# A nanobody on the surface of a cupin domain-containing protein

The surface that this nanobody covered on its target, a cupin domain-containing protein, combined strands with loops rich in proline and glycine. It offered nonpolar rings, exposed backbone groups and a few charged side chains.

Target sequence: MHITRLADAKPFDPPGHRGVGPVRLQGGETAPTEGITVALSHYLPGGQAEMAPQPAETVYVVVAGELVVISEGTEETLRLYDSAHFTAGTLRQVTNRTQLPASILVIRPTGG

Starting nanobody: EVQLVESGGGLVQAGGSLRLSCVASGIKIRYSYLAWYRQPPGNERDWVATIFHTTTLYADSVKGRFTVSRDNAKNTLYLQMNSLEPEDTATYYCWDELDSIWGQGTLVTVSS

This is the structural model for those sequences.
Amino acid sequence: MHITRLADAKPFDPPGHRGVGPVRLQGGETAPTEGITVALSHYLPGGQAEMAPQPAETVYVVVAGELVVISEGTEETLRLYDSAHFTAGTLRQVTNRTQLPASILVIRPTGG
Amino acid sequence: EVQLVESGGGLVQAGGSLRLSCVASGIKIRYSYLAWYRQPPGNERDWVATIFHTTTLYADSVKGRFTVSRDNAKNTLYLQMNSLEPEDTATYYCWDELDSIWGQGTLVTVSS
């Protein structure tokens, strides 16, 4: 069992994001995993991830607030515990259109 | 210490070819999703190509001309660039999303 305490989770700065503060919960050098990675992404009001392809199969789970996801010509508002699945290469945009912070878990495989 | 180091940039005439390399140390690239980005002069970084396991994804502007690959034994990511155009002029960066690391970049100049 490996525990990552949130206070120790490493922040990172992915390209194509503004007003978004993600931290790595599991995966990468400090918390190596065999097949699963987990990040926690916080979106400020007006925060956005631009329309971009997912590098791998991806699942989002909303854990606070709400976020608008645009993908494949469809726009959906995801609220607490709503989830979305994307195949590798699927384009998506994410926007926090509210006046409150919002947060998602981002779940992806490793290459191993 | 985790590092990504690009090489192989240079001056080339339109229609020519270059092969870029990105050598990683302190991590195993086998477990990550790796990408090439480019920054044209005076512009933002644009996504070029992604490799994860056996899956490759390309921006429309480079599809059919560029090929991303990796050699896990050499811990090296490659970008083969064919049929180069002046619009391909940029600084090319490798990116490891899982470990949130950029390389320092290598300049490609395509003359008309």
């Amino acid at each position: 069992m490996h525990i990552t305490r949130l206070a120790d989770a490493k922040p990172f700065d992915p390209p194509g994001h503004r007003g978004v503060g993600p931290v790595r919960l599991q995966g990468g050098e400090t918390a190596p995993t065999e097949g699963i990675t987990v990040a926690l992404s916080h979106y400020l009001p007006g925060g956005q991830a631009e329309m971009a392809p997912q590098p791998a199969e991806t699942v989002y789970v909303v854990v606070a607030g709400e976020l608008v996801v645009i993908s494949e010509g469809t726009e959906e508002t995801l609220r607490l515990y709503d989830s979305a699945h994307f195949t590798a290469g699927t384009l998506r945009q994410v926007t926090n259109r509210t006046q409150l912070p919002a947060s998602i878990l981002v779940i992806r495989p490793t290459g191993g | 210490e985790v590092q990504l180091v690009e090489s192989g940039g240079g001056l080339v005439q339109a229609g020519g070819s270059l092969r870029l390399s990105c050598v990683a140390s302190g991590i195993k690239i086998r477990y990550s999703y790796l990408a090439w980005y480019r920054q044209p002069p005076g512009n933002e970084r644009d996504w070029v190509a992604t490799i994860f396991h056996t899956t490759t994804l390309y921006a429309d502007s480079v599809k059919g001309r560029f090929t991303v690959s990796r050699d896990n034994a050499k811990n090296t990511l490659y970008l083969q660039m064919n049929s180069l155009e002046p619009e391909d002029t940029a600084t090319y960066y490798c990116w490891d999303e899982l470990d949130s690391i950029w390389g320092q970049g290598t300049l490609v100049t395509v003359s008309s």

All structures and outcomes here were computed, so each verdict reflects a predicted interface and not a measured affinity. Numbering runs sequentially along each chain, with no antibody scheme applied. Each step mutated the best design so far, called the parent.

## 1. L57Y

L57Y was expected to hurt. This CDR2 leucine had rested against target G89, and with tyrosine the nanobody could not be placed reliably. The longer, rigid side chain may have fitted poorly so near the target backbone.

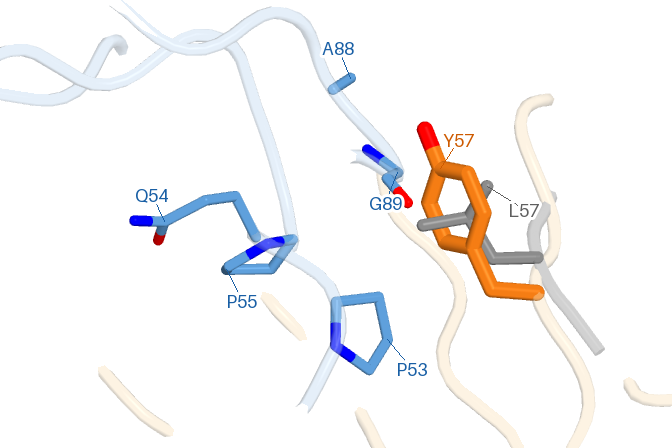
L57Y beside target P53, P55 and G89, with the old side chain gray, the new one orange and target residues blue. In every panel, a dashed line is a polar contact in that particular model; the discussion ignores those that don't recur across predictions.

## 2. D99N

D99N left predicted binding about the same and was not kept. Aspartate and asparagine at this CDR3 position both hydrogen-bonded to the backbone of target E29, suggesting that the contact needed no negative charge.

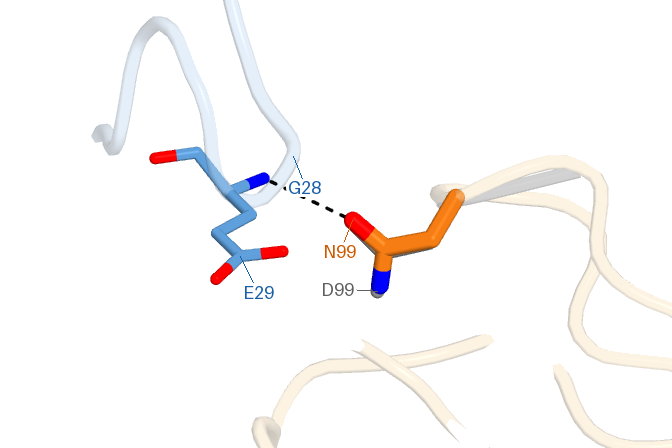
D99N with target G28 and E29.

## 3. L98W

L98W made a far poorer predicted binder. The CDR3 leucine had packed against target R24 and T37, whereas the mutant gave no dependable model of the complex. Tryptophan's broad ring system probably could not reproduce that fit.

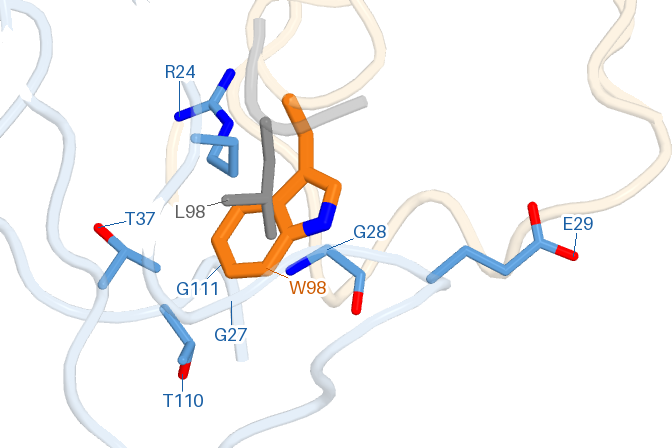
L98W near target R24, G28 and T37.

## 4. E97Y

With E97Y, the modelled interface deteriorated sharply. The CDR3 glutamate had formed a salt bridge with target R108, which neutral tyrosine could not replace. No convincing pose emerged, and either the lost charge or the added bulk could have been responsible.

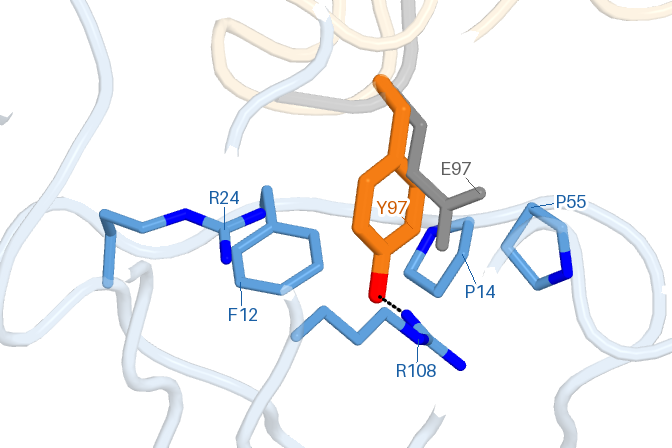
E97Y with target R24, P55 and R108.

## 5. L98N

The L98N mutant was predicted to bind much more weakly, and its placement was uncertain. Asparagine is close to leucine in size but polar, so the packing against target R24 and T37 seemed to depend on a hydrocarbon surface.

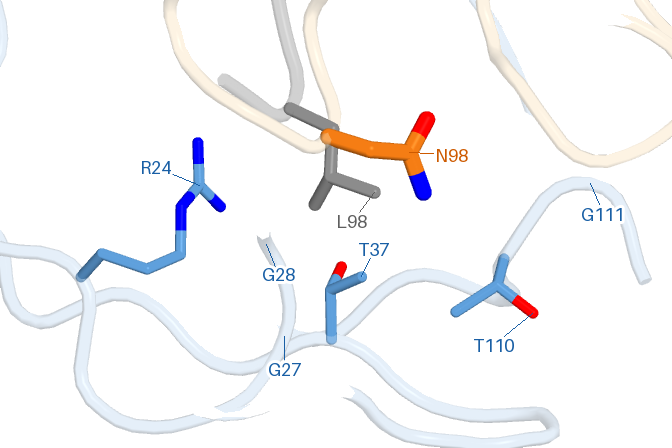
L98N beside target R24, G27 and T37.

## 6. L98K

L98K was expected to hurt severely. Lysine replaced the branched side chain with a flexible, positive one, and no reliable pose resulted. Repulsion from target R24 may have compounded the loss of leucine's packing. The starting design remained the parent.

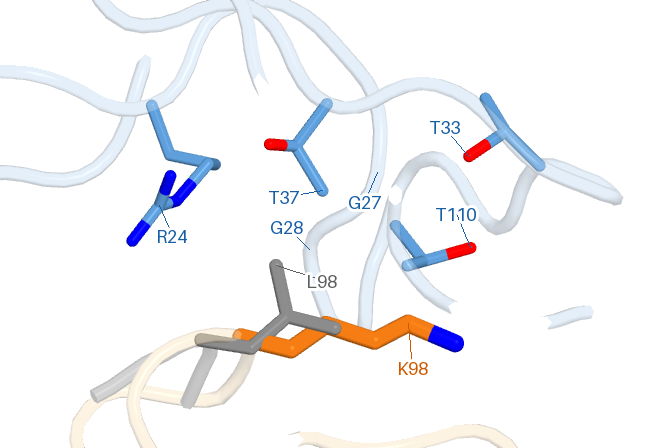
L98K near target R24, T33 and T37.

## 7. Y31R

Y31R greatly improved the modelled interface and was carried forward. In CDR1, tyrosine had lain against target G112 and made a backbone-to-backbone hydrogen bond with G111. Arginine kept that bond, packed against target P32 and hydrogen-bonded to the backbone of T33, while its own backbone bonded to target T110.

Nearby, binder R30 gained a hydrogen bond to the backbone of target G112, although binder D99 lost its bond to target E29. Arginine's long chain and hydrogen-bonding tip plausibly suited a loop offering a proline ring and backbone oxygens.

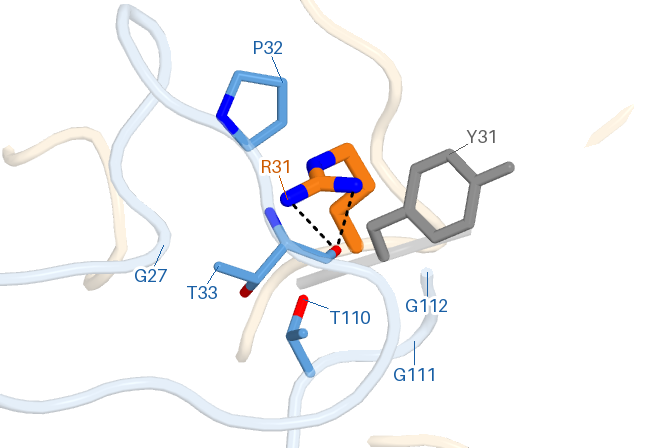
Y31R among target P32, T33, T110, G111 and G112.

## 8. R31N

R31N gave a poorer predicted binder than the new parent. Asparagine retained the bond from its backbone to target T110 but lost the contacts with P32, T33 and G111, perhaps for lack of reach. Gains elsewhere did not compensate: binder H53 and D99 bonded to the target backbone at G111 and E29, respectively, and binder L98 touched target G28.

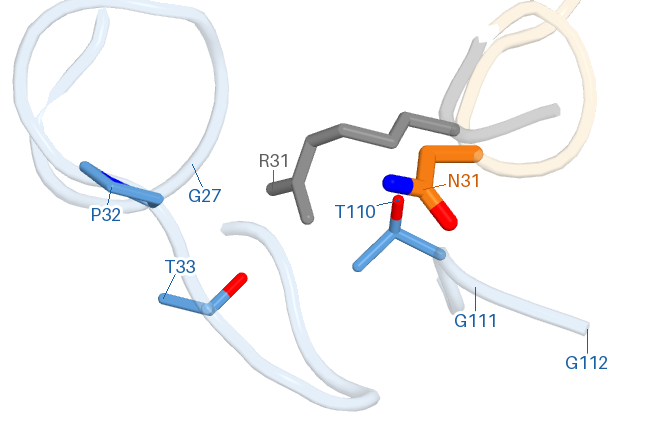
R31N with target P32, T33, T110 and G111.

## 9. T50Q

The modelled interface deteriorated with T50Q. Both threonine and glutamine at this CDR2 position lay against target P55, so the contacts did not explain the difference.

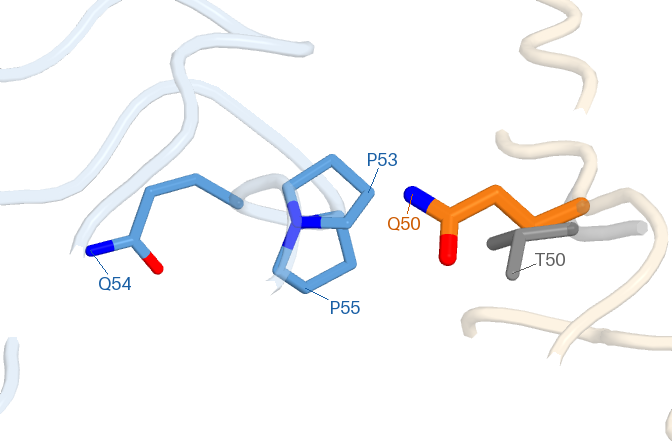
T50Q beside target P53, Q54 and P55.

## 10. L98Y

With L98Y, the nanobody was predicted to bind far more weakly. Tyrosine gave up target R24, kept T37, spread onto G27, G28 and T110, and formed hydrogen bonds with G28 and T33. Binder S100 and W102 also gained bonds, to target R24 and the backbone of D13, respectively.

In CDR1, however, R30 lost its bond to target G112, and R31 lost its contacts with target P32 and T110. The ring may have intruded on the region that CDR1 used, making its new contacts a poor exchange.

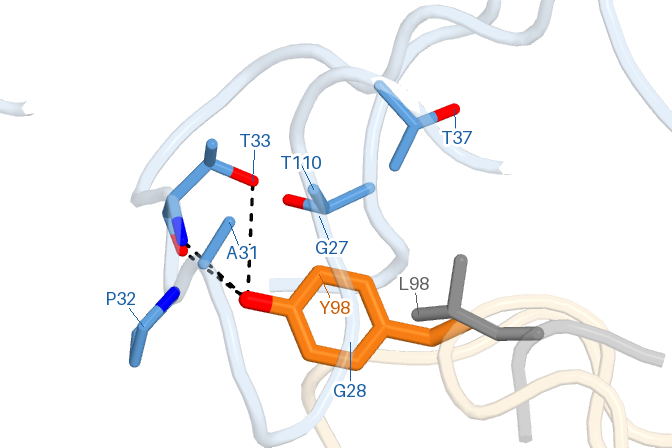
L98Y among target G27, G28, T33, T37 and T110.

## 11. F52I

F52I was expected to hurt greatly. The CDR2 phenylalanine had covered target A56, P109 and T110, and the isoleucine mutant could not be positioned with confidence. A smaller, branched side chain probably could not span this patch as the flat ring had.

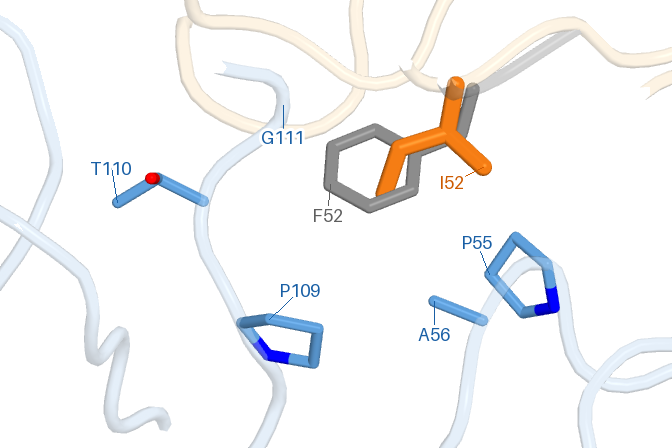
F52I near target A56, P109 and T110.

## 12. R31H

A much poorer predicted binder resulted from R31H. Histidine kept the backbone-mediated bond to target T110 and, like the original tyrosine, leaned on G112, but it lost P32, T33 and G111. Binder R30 and T50 lost their respective contacts with target G112 and P55, while D99 regained its bond to target E29. Of the residues tried here, only arginine reached target P32, a possible source of its advantage.

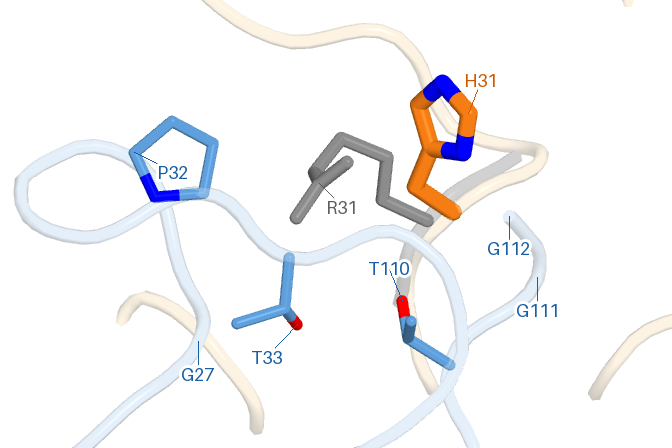
R31H with target P32, T33, T110 and G112.

## 13. F52Y

F52Y caused a large deterioration in the modelled interface. Tyrosine preserved the packing on target A56, P109 and T110, added G111 and hydrogen-bonded to the T110 backbone. Binder D99 also recovered its bond to target E29. These contacts did not account for the result, although burying the hydroxyl may have carried a cost.

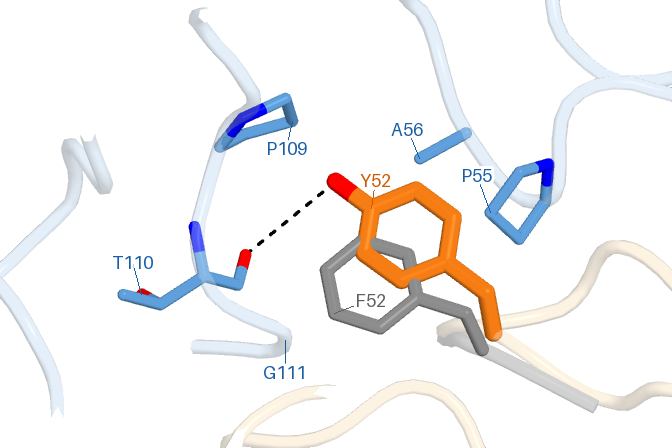
F52Y beside target A56, P109, T110 and G111.

## 14. L98R

The L98R mutant was predicted to bind much more weakly. No trustworthy pose replaced leucine's fit against target R24 and T37. Aromatic, polar and positive substitutes had all fared badly, suggesting that both leucine's shape and its nonpolar character mattered.

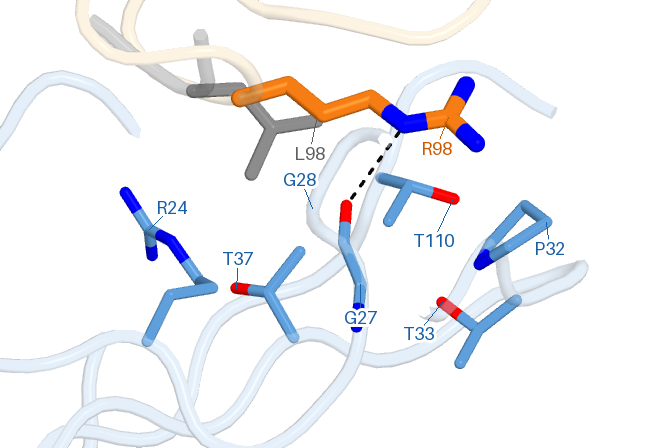
L98R near target R24, T33 and T37.

## 15. Y33P

Y33P was expected to help, and it joined Y31R in the parent. The CDR1 tyrosine had contacted target P55, A56 and R108 and hydrogen-bonded to the backbone of P109. Proline touched only P55, but binder E97 now packed there too, and D99 regained its bond to target E29. Proline may have stiffened CDR1 or freed room for its neighbours, outweighing the lost contacts.

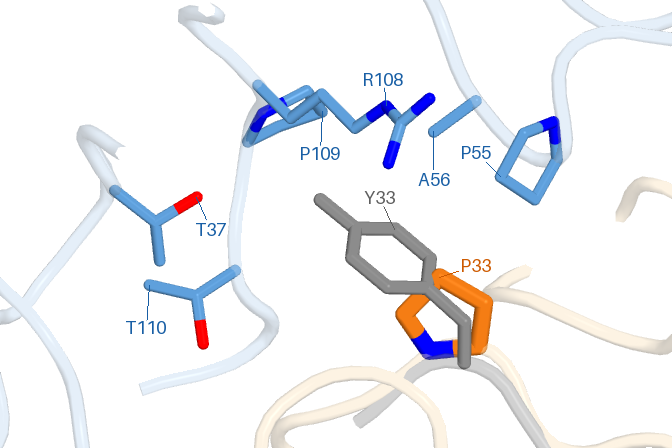
Y33P among target P55, A56, R108 and P109.

## 16. T56K

T56K made no appreciable difference to predicted binding and was not retained. Neither residue at this CDR2 position made lasting contact with the target. A new contact between binder V2 and target E29 brought no evident benefit.

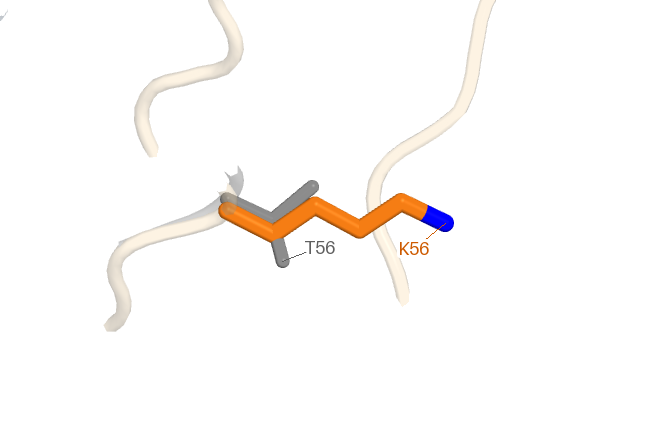
T56K, with no target residue close enough to be drawn.

## The resulting design and the target's preferences

The best design carried Y31R and Y33P. Its interface was modelled with confidence, and it was a far better predicted binder than the starting nanobody.

Final sequence: EVQLVESGGGLVQAGGSLRLSCVASGIKIRRSPLAWYRQPPGNERDWVATIFHTTTLYADSVKGRFTVSRDNAKNTLYLQMNSLEPEDTATYYCWDELDSIWGQGTLVTVSS

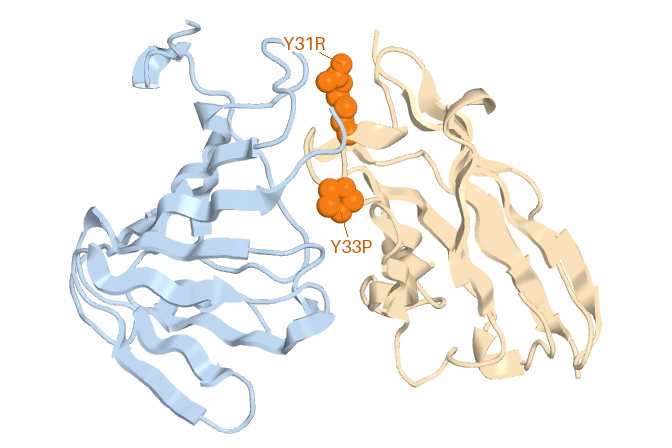
The final complex, with the target pale blue, the binder pale orange and the side chains changed by Y31R and Y33P as orange spheres.

The predictions favored arginine at binder position 31, reaching target P32 while its backbone engaged T110 and G111, and proline at 33 against target P55. They also favored phenylalanine at 52 over target A56, P109 and T110, glutamate at 97 opposite target R108, and leucine at 98 against target R24 and T37. Binder T50 and L57 were preferred to the larger residues tried. Binder Y37, W47, W95 and W102 laid aromatic rings on target prolines, though their importance went untested.

The changes to avoid, by these predictions, were aromatic, polar or positive residues at binder position 98, tyrosine at 97, isoleucine or even an added hydroxyl at 52, and shorter replacements for arginine at 31. Positions 56 and 99 each tolerated the substitution tried. Across this surface, the models favored side chains of suitable shape and polarity over those that merely added contacts.